The target is a GIY-YIG domain-containing protein from Alteromonadaceae.

Target sequence: MAKSITAKGGNTHQRNTNNHWYLYLVENKLGQIYTGITTDPLRRIAQHRGELAGGAKALKGKAPLSYRAIFEVENKSQAAKLECAVKRLSRQQKNAIISKGKLGERHCIKTQFQSKTA

Starting nanobody, numbered sequentially rather than by an antibody scheme: QVQLVESGGGLVQAGGSLKVSCAASGRSISEYSVAWFRQAPGKEREFVSGINVFDFTKYADSVKGRFTISRDNTKNTVSLQMDSLKPEDTAVYYCAASRDKAKVSEDPSKYDYWGQGTQVTVSS

In silico complex, binder last:
Amino acid sequence: MAKSITAKGGNTHQRNTNNHWYLYLVENKLGQIYTGITTDPLRRIAQHRGELAGGAKALKGKAPLSYRAIFEVENKSQAAKLECAVKRLSRQQKNAIISKGKLGERHCIKTQFQSKTA
Amino acid sequence: QVQLVESGGGLVQAGGSLKVSCAASGRSISEYSVAWFRQAPGKEREFVSGINVFDFTKYADSVKGRFTISRDNTKNTVSLQMDSLKPEDTAVYYCAASRDKAKVSEDPSKYDYWGQGTQVTVSS
């Protein structure tokens, strides 16, 4: 019950009973950092890449896009508050979050959402 | 709605060390940016140090390298370790909290919640 979940093998689409929220930092080809939140980081970056509708205007046409950090957040309200706070951090502070892989006590989980080549 | 109580003040000789702590109740300290201010008799309240919810810190020039601010969310506290104390550090030390999670302001008017202060006296 407490352990989990390193092996999220190719599952069918399951509805989570507690819609998990994520805060993410995306880097565009120009090295600019975009902060956002989502329930589905794989869908969200596809939207930002123009592969699906609904990407942020600030990211259109600026591929390649890569996640530099992703953090799990317990609900939408907390995610929105953290998004607002992170957007007001300096570039140096955002870089520190990325390099340390930490947002306060949260650890970065971006590797769970990255495709492996081959 | 957060209540703040400072502790740990006292009398110390110049060159000594002291740790003051700010205990929060009613809400988690992790929700706030927290700063220490101090006020000596006849002087304006001045910024000493602050820490945001992501543990980014800021220090007044007069205390850099001597003071260290830290947050302990498990104990619901923010602490200020003060080393190499000087008579000029004599003041009432106040902790203050702001709902601005990212910015540590040097302006006391940006803080909504205040403790009652703890006296630090540094003798020659």
């Amino acid at each position: 019950m407490a352990k989990s979940i390193t092996a999220k093998g190719g599952n069918t689409h399951q509805r989570n009973t507690n819609n998990h929220w994520y805060l993410y930092l995306v880097e565009n080809k120009l090295g600019q950092i975009y902060t956002g939140i989502t329930t589905d980081p794989l869908r969200r970056i596809a939207q930002h890449r123009g592969e699906l509708a609904g990407g942020a205007k600030a990211l259109k046409g600026k591929a390649p896009l890569s996640y530099r950090a992703i953090f799990e957040v317990e609900n939408k309200s907390q995610a929105a508050k953290l998004e607002c706070a992170v957007k007001r951090l300096s570039r140096q502070q955002k870089n520190a979050i990325i390099s340390k892989g930490k947002l306060g006590e949260r650890h970065c989980i971006k590797t769970q959402f990255q495709s492996k080549t081959a | 709605q957060v209540q703040l109580v400072e502790s740990g003040g006292g009398l110390v000789q110049a060159g000594g060390s002291l740790k003051v702590s700010c205990a929060a109740s009613g809400r988690s300290i992790s929700e706030y940016s927290v700063a220490w201010f101090r006020q000596a008799p006849g002087k304006e309240r001045e910024f000493v140090s602050g820490i945001n919810v992501f543990d980014f810190t800021k220090y007044a020039d007069s205390v850099k390298g001597r003071f260290t601010i830290s947050r302990d969310n498990t104990k619901n506290t923010v602490s200020l370790q003060m080393d190499s104390l000087k008579p000029e550090d004599t003041a009432v030390y106040y902790c203050a909290a702001s709902r601005d999670k990212a910015k540590v302001s040097e302006d006391p008017s940006k803080y909504d919640y205040w403790g009652q202060g703890t006296q630090v006296t540094v003798s020659s």

Every structure and outcome here comes from computer prediction, not from measurement.

## Trial 1: F54Y

The predicted grip of the F54Y variant on the target loosens sharply. In the starting design, F54 of the binder's CDR2 loop rests against a nonpolar patch formed by target L82, A85, V86, L89 and L103. With tyrosine, the model finds no reliable bound arrangement. The added hydroxyl may lack room or a hydrogen-bond partner in this patch. The starting design remains the running best.

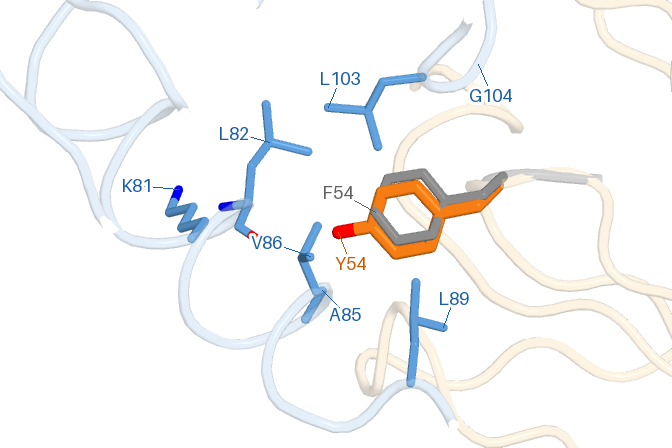
F54Y laid onto the earlier design's pose near target L82, A85, V86, L89 and L103, with the old side chain gray, the new one orange and target residues blue. Dashes in these pictures mark polar contacts in a single prediction; a bond that most other predictions lack is treated as absent in the text.

## Trial 2: A102V

My read on A102V is a predicted gain in affinity. In the binder's CDR3 loop, A102 touches only target R88, whereas valine also reaches A85 and L89. Its extra methyl groups probably cover more nonpolar surface on this helix and its end, although neighboring binder K101 loses contact with A85. A102V joins the running best.

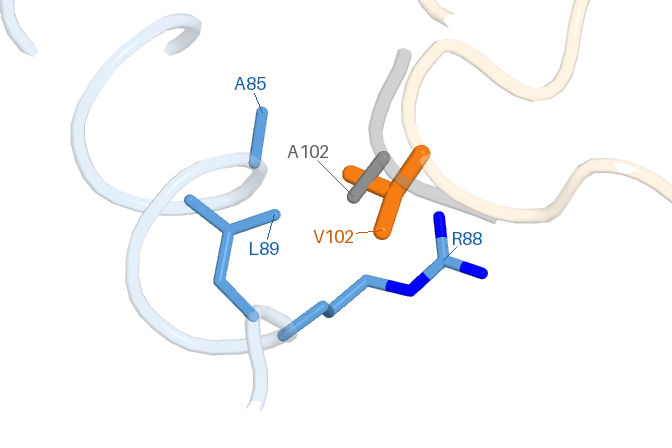
A102V beside target A85, R88 and L89.

## Trial 3: E31N

The computed binding call for E31N is no real change. Neither glutamate nor asparagine at this CDR1 position keeps a consistent contact with the target, so removing the charge has little to act on in this design. The running best keeps E31.

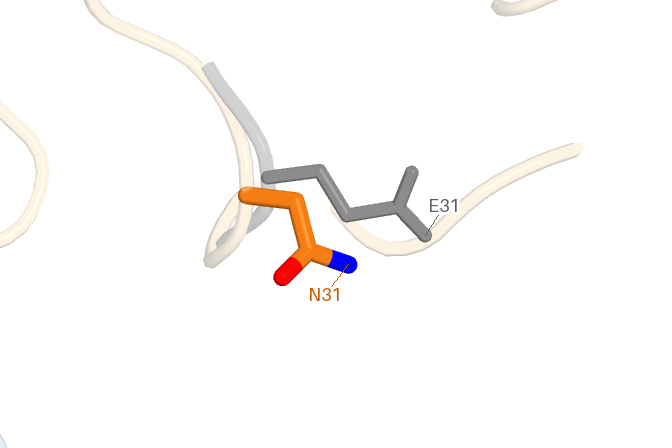
E31N, with no target residue close enough to be drawn.

## Trial 4: F56L

If F56L is made, binding is expected to be poorer. F56 in CDR2 spreads its ring across target L89, Q93, A96 and I97. Leucine holds on to L89 and Q93 but loses A96 and I97, which suggests that a nonpolar side chain also needs enough reach here. F56 stays.

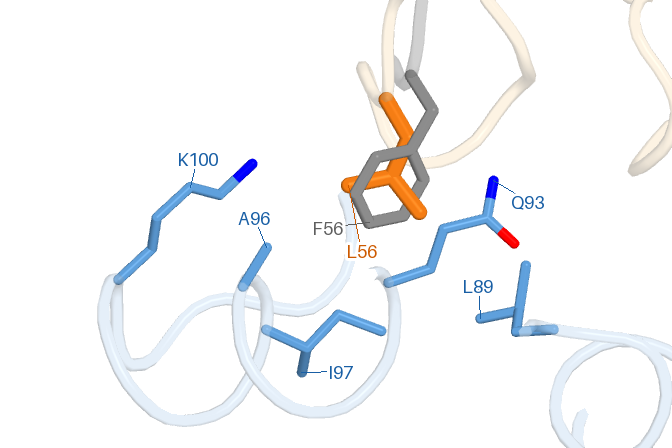
F56L among target L89, Q93, A96, I97 and K100.

## Trial 5: F54P

The F54P variant is one to drop, with weaker predicted binding. Proline retains target A85 and L89 but gives up the ring's contacts with L82, V86 and L103. Elsewhere, binder E31 gains a salt bridge to target K81 and binder D55 meets target G104, while binder N73 loses a hydrogen bond to target E105. The new contacts apparently cannot make up for a poorly covered patch, and proline may also constrain the loop.

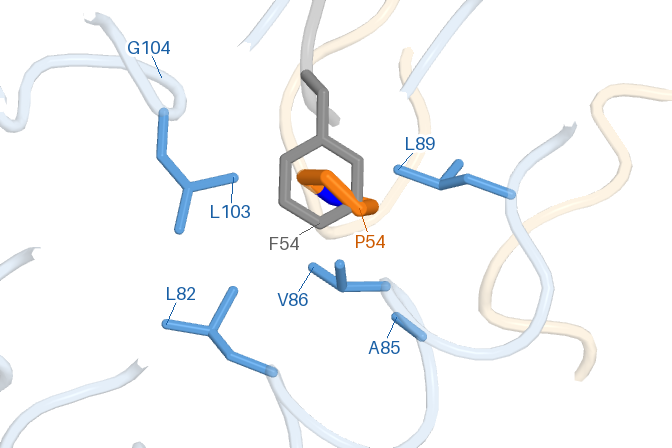
F54P beside target L82, A85, V86, L89, L103 and G104.

## Trial 6: F56V

Here F56V greatly lowers predicted binding. The model no longer places the nanobody with any certainty, so no new contacts can be described. Valine is shorter even than leucine, and plausibly falls further short of the surface that phenylalanine spans from target L89 to I97. The edit is discarded.

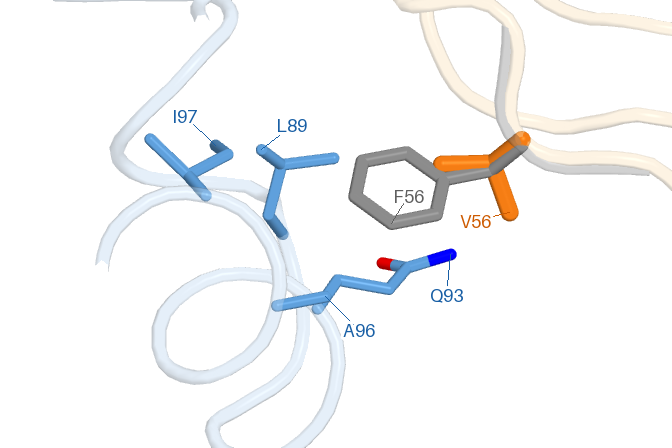
F56V laid onto the earlier design's pose near target L89, Q93, A96 and I97.

## Trial 7: F56Y

The modelled grip of the F56Y variant loosens drastically, again without a trustworthy complex. Tyrosine keeps the ring that lies against target L89, Q93, A96 and I97, so reach alone is not enough. Taken with leucine and valine, this suggests a site that suits a broad ring without a polar tip. The running best keeps F56.

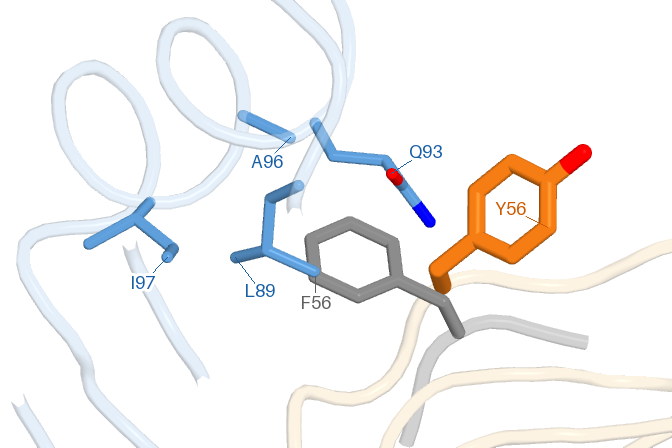
F56Y with target L89, Q93, A96 and I97.

## Trial 8: K101M

For K101M, my read of the prediction is higher affinity. In the running best, K101 in CDR3 has no lasting contact with the target, while methionine settles against target A85. Methionine is similarly long and flexible but uncharged, which probably suits a nonpolar spot on a helix that already carries positive K81 and R88. K101M is carried forward alongside A102V.

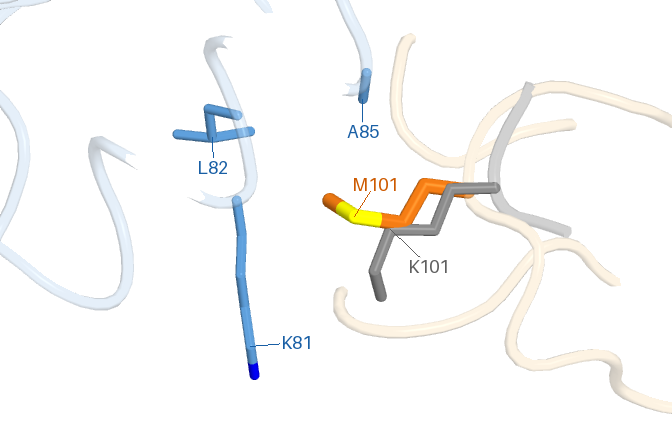
K101M beside target K81, L82 and A85.

## Trial 9: E31N

The computed binding call for E31N, now made on the design carrying M101, is a gain. Where E31 has no regular partner, N31 forms a hydrogen bond with target Q78. In the binder's framework, N73 gains a backbone hydrogen bond to target E105, though D72 also comes near that residue's matching negative charge. Binder V102 loses contact with target L89.

The same edit made no difference in trial 3, and only K101M separates the two backgrounds. Methionine may shift the fit enough to bring the amide within reach of Q78, so a neutral edit can be worth retesting after other changes. E31N joins the running best.

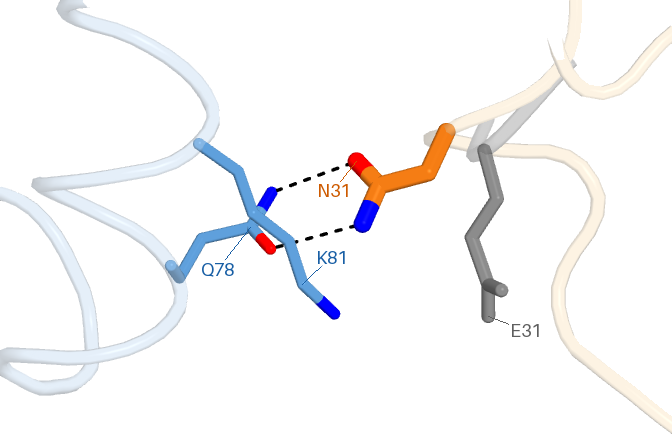
E31N beside target Q78 and K81.

## Trial 10: K103E

If K103E is made, predicted binding is comparable. Lysine at this CDR3 position only grazes target R88, and glutamate does the same. Reversing a charge near an arginine looks attractive, but no salt bridge forms, probably because the position is too peripheral. The running best keeps K103.

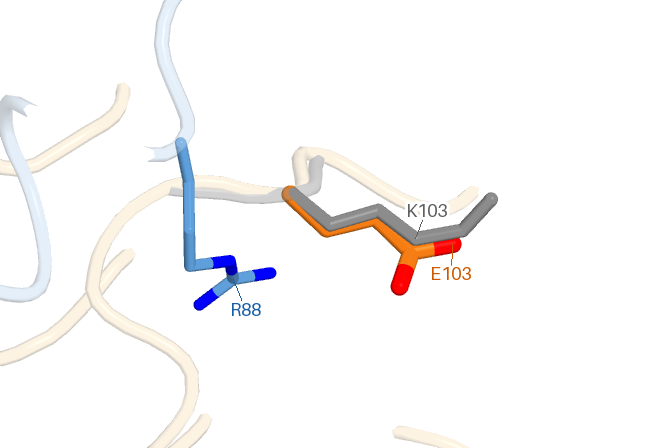
K103E near target R88.

## Trial 11: F54Y

The F54Y variant is again one to drop, with far weaker predicted binding. F54 still covers target L82, A85, V86, L89 and L103, and tyrosine once more leaves the model unable to settle on a complex. The edits accumulated in CDR1 and CDR3 do not rescue it, consistent with a problem in the patch itself.

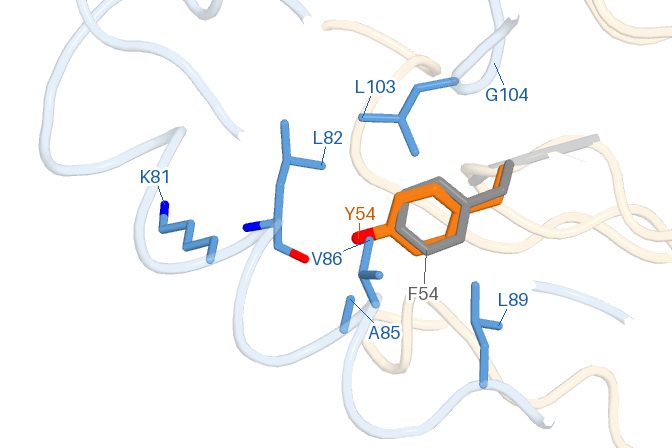
F54Y laid onto the earlier design's pose near target L82, A85, V86, L89 and L103.

## Trial 12: V102D

Here V102D lowers modelled binding by a wide margin. Aspartate keeps valine's contacts with target A85 and R88 and even adds a salt bridge to R88. Meanwhile, binder D72 and N73 move off target E105, breaking the backbone hydrogen bond. A likely explanation is that stripping water from a charge beside A85 costs more than the bridge returns, especially as binder D100 already pairs with R88. V102 stays.

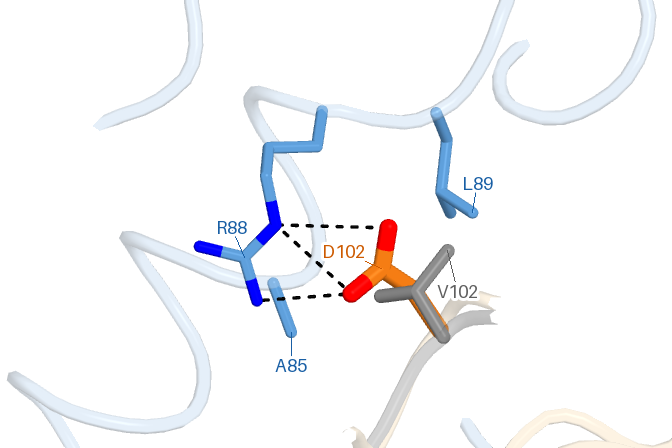
V102D beside target A85, R88 and L89.

## Trial 13: V102A

The predicted grip of the V102A variant loosens. Restoring the original alanine keeps the contact with target A85 but loses R88, and binder M101 slips off A85 as well. This mirrors trial 2 and suggests that valine's nonpolar bulk both fills its own space and helps seat its neighbor. The running best is unchanged.

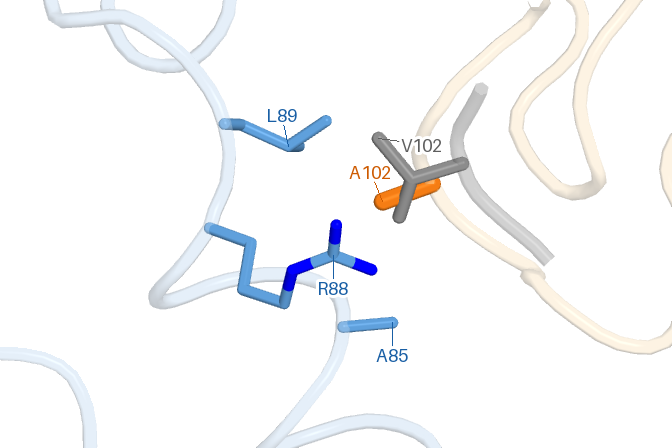
V102A beside target A85, R88 and L89.

## Trial 14: D55G

My read on D55G is no real difference in predicted affinity. D55 lies between the CDR2 phenylalanines in sequence but only brushes target G104 and E105. Glycine gives up even that, so the side chain seems to contribute little. The edit is not kept.

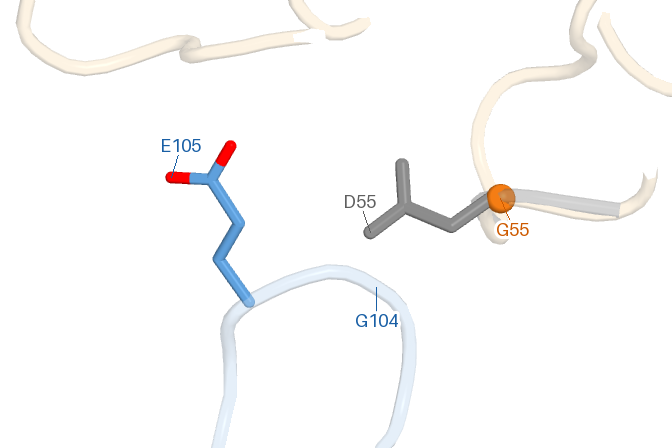
D55G near target G104 and E105.

## Trial 15: N31Y

The computed binding call for N31Y is a large loss. Tyrosine trades asparagine's hydrogen bond to target Q78 for hydrogen bonds to target E74 and R106, and lies against Q78 and L82. These contacts look favorable and do not explain the result. A bulky ring may fit less well here than a small amide, but that is conjecture. N31 stays.

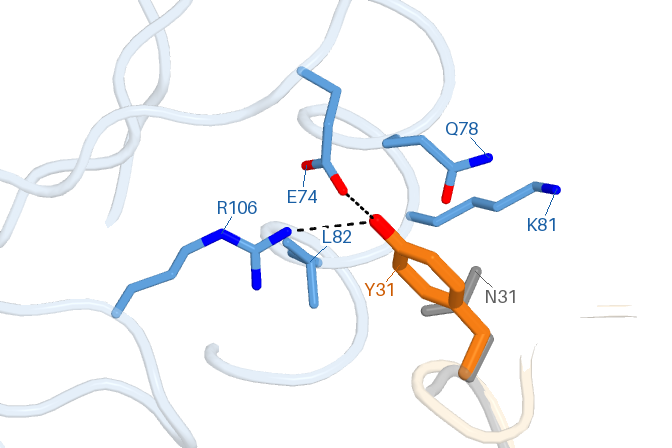
N31Y among target E74, Q78, K81, L82 and R106.

## Trial 16: M101R

If M101R is made, binding is expected to be much poorer. In the running best, methionine nestles against target K81 and A85, whereas arginine only skims L82 and A85. Binder N31 also loses its hydrogen bond to target Q78, and binder D72 and N73 part from target E105. Since lysine also fares worse than methionine, a positive charge near target K81 is a plausible cause. M101 is retained.

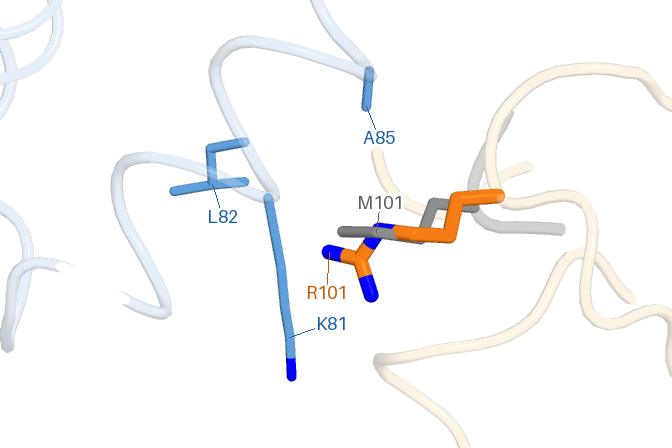
M101R beside target K81, L82 and A85.

## Trial 17: D55A

The D55A variant brings no predicted gain or loss. Like glycine, alanine lacks aspartate's glancing contact with target G104 and E105. Both results suggest that this side chain and its charge matter little. The running best keeps D55.

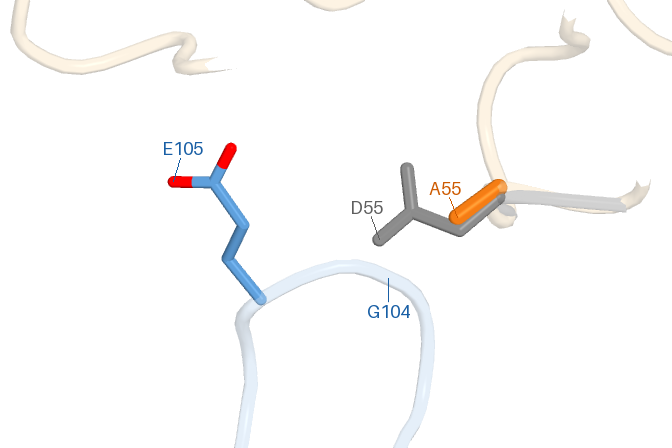
D55A near target G104 and E105.

## What the predictions favor

The best design overall is the one from trial 9, carrying E31N, K101M and A102V. It is predicted to bind far better than the starting nanobody, and its interface is modelled with confidence.

Final sequence: QVQLVESGGGLVQAGGSLKVSCAASGRSISNYSVAWFRQAPGKEREFVSGINVFDFTKYADSVKGRFTISRDNTKNTVSLQMDSLKPEDTAVYYCAASRDMVKVSEDPSKYDYWGQGTQVTVSS

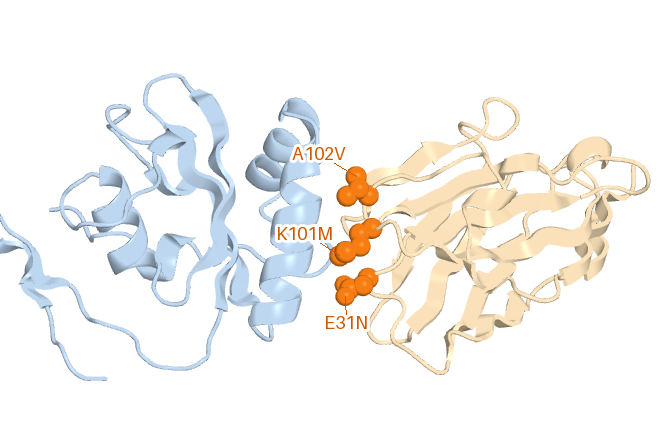
The whole final complex, with the target pale blue, the binder pale orange and the side chains that differ from the start shown as orange spheres.

The predictions favor phenylalanine at binder positions 54 and 56. F54 covers target L82, A85, V86, L89 and L103, and F56 covers L89, Q93, A96 and I97. Every smaller replacement tried lowers predicted binding, and tyrosine lowers it sharply at either position.

In CDR3, they favor uncharged, nonpolar side chains around target A85: a long, flexible methionine at binder 101 that also meets target K81, and a branched valine at binder 102 that also meets target R88. Avoid positive charge at 101, and either aspartate or the smaller alanine at 102.

Polar contacts complete the interface. Binder position 31 favors a small amide that hydrogen-bonds to target Q78, a benefit seen only with M101 in place, and rejects tyrosine. Binder D100 forms a salt bridge with target R88, and binder N73 makes a backbone hydrogen bond to target E105, though neither position is tested by an edit. Binder positions 55 and 103 are indifferent to the changes tried. Above all, the predictions favor close coverage of the target's nonpolar surface, and an added salt bridge or hydrogen bond does not by itself make a better design.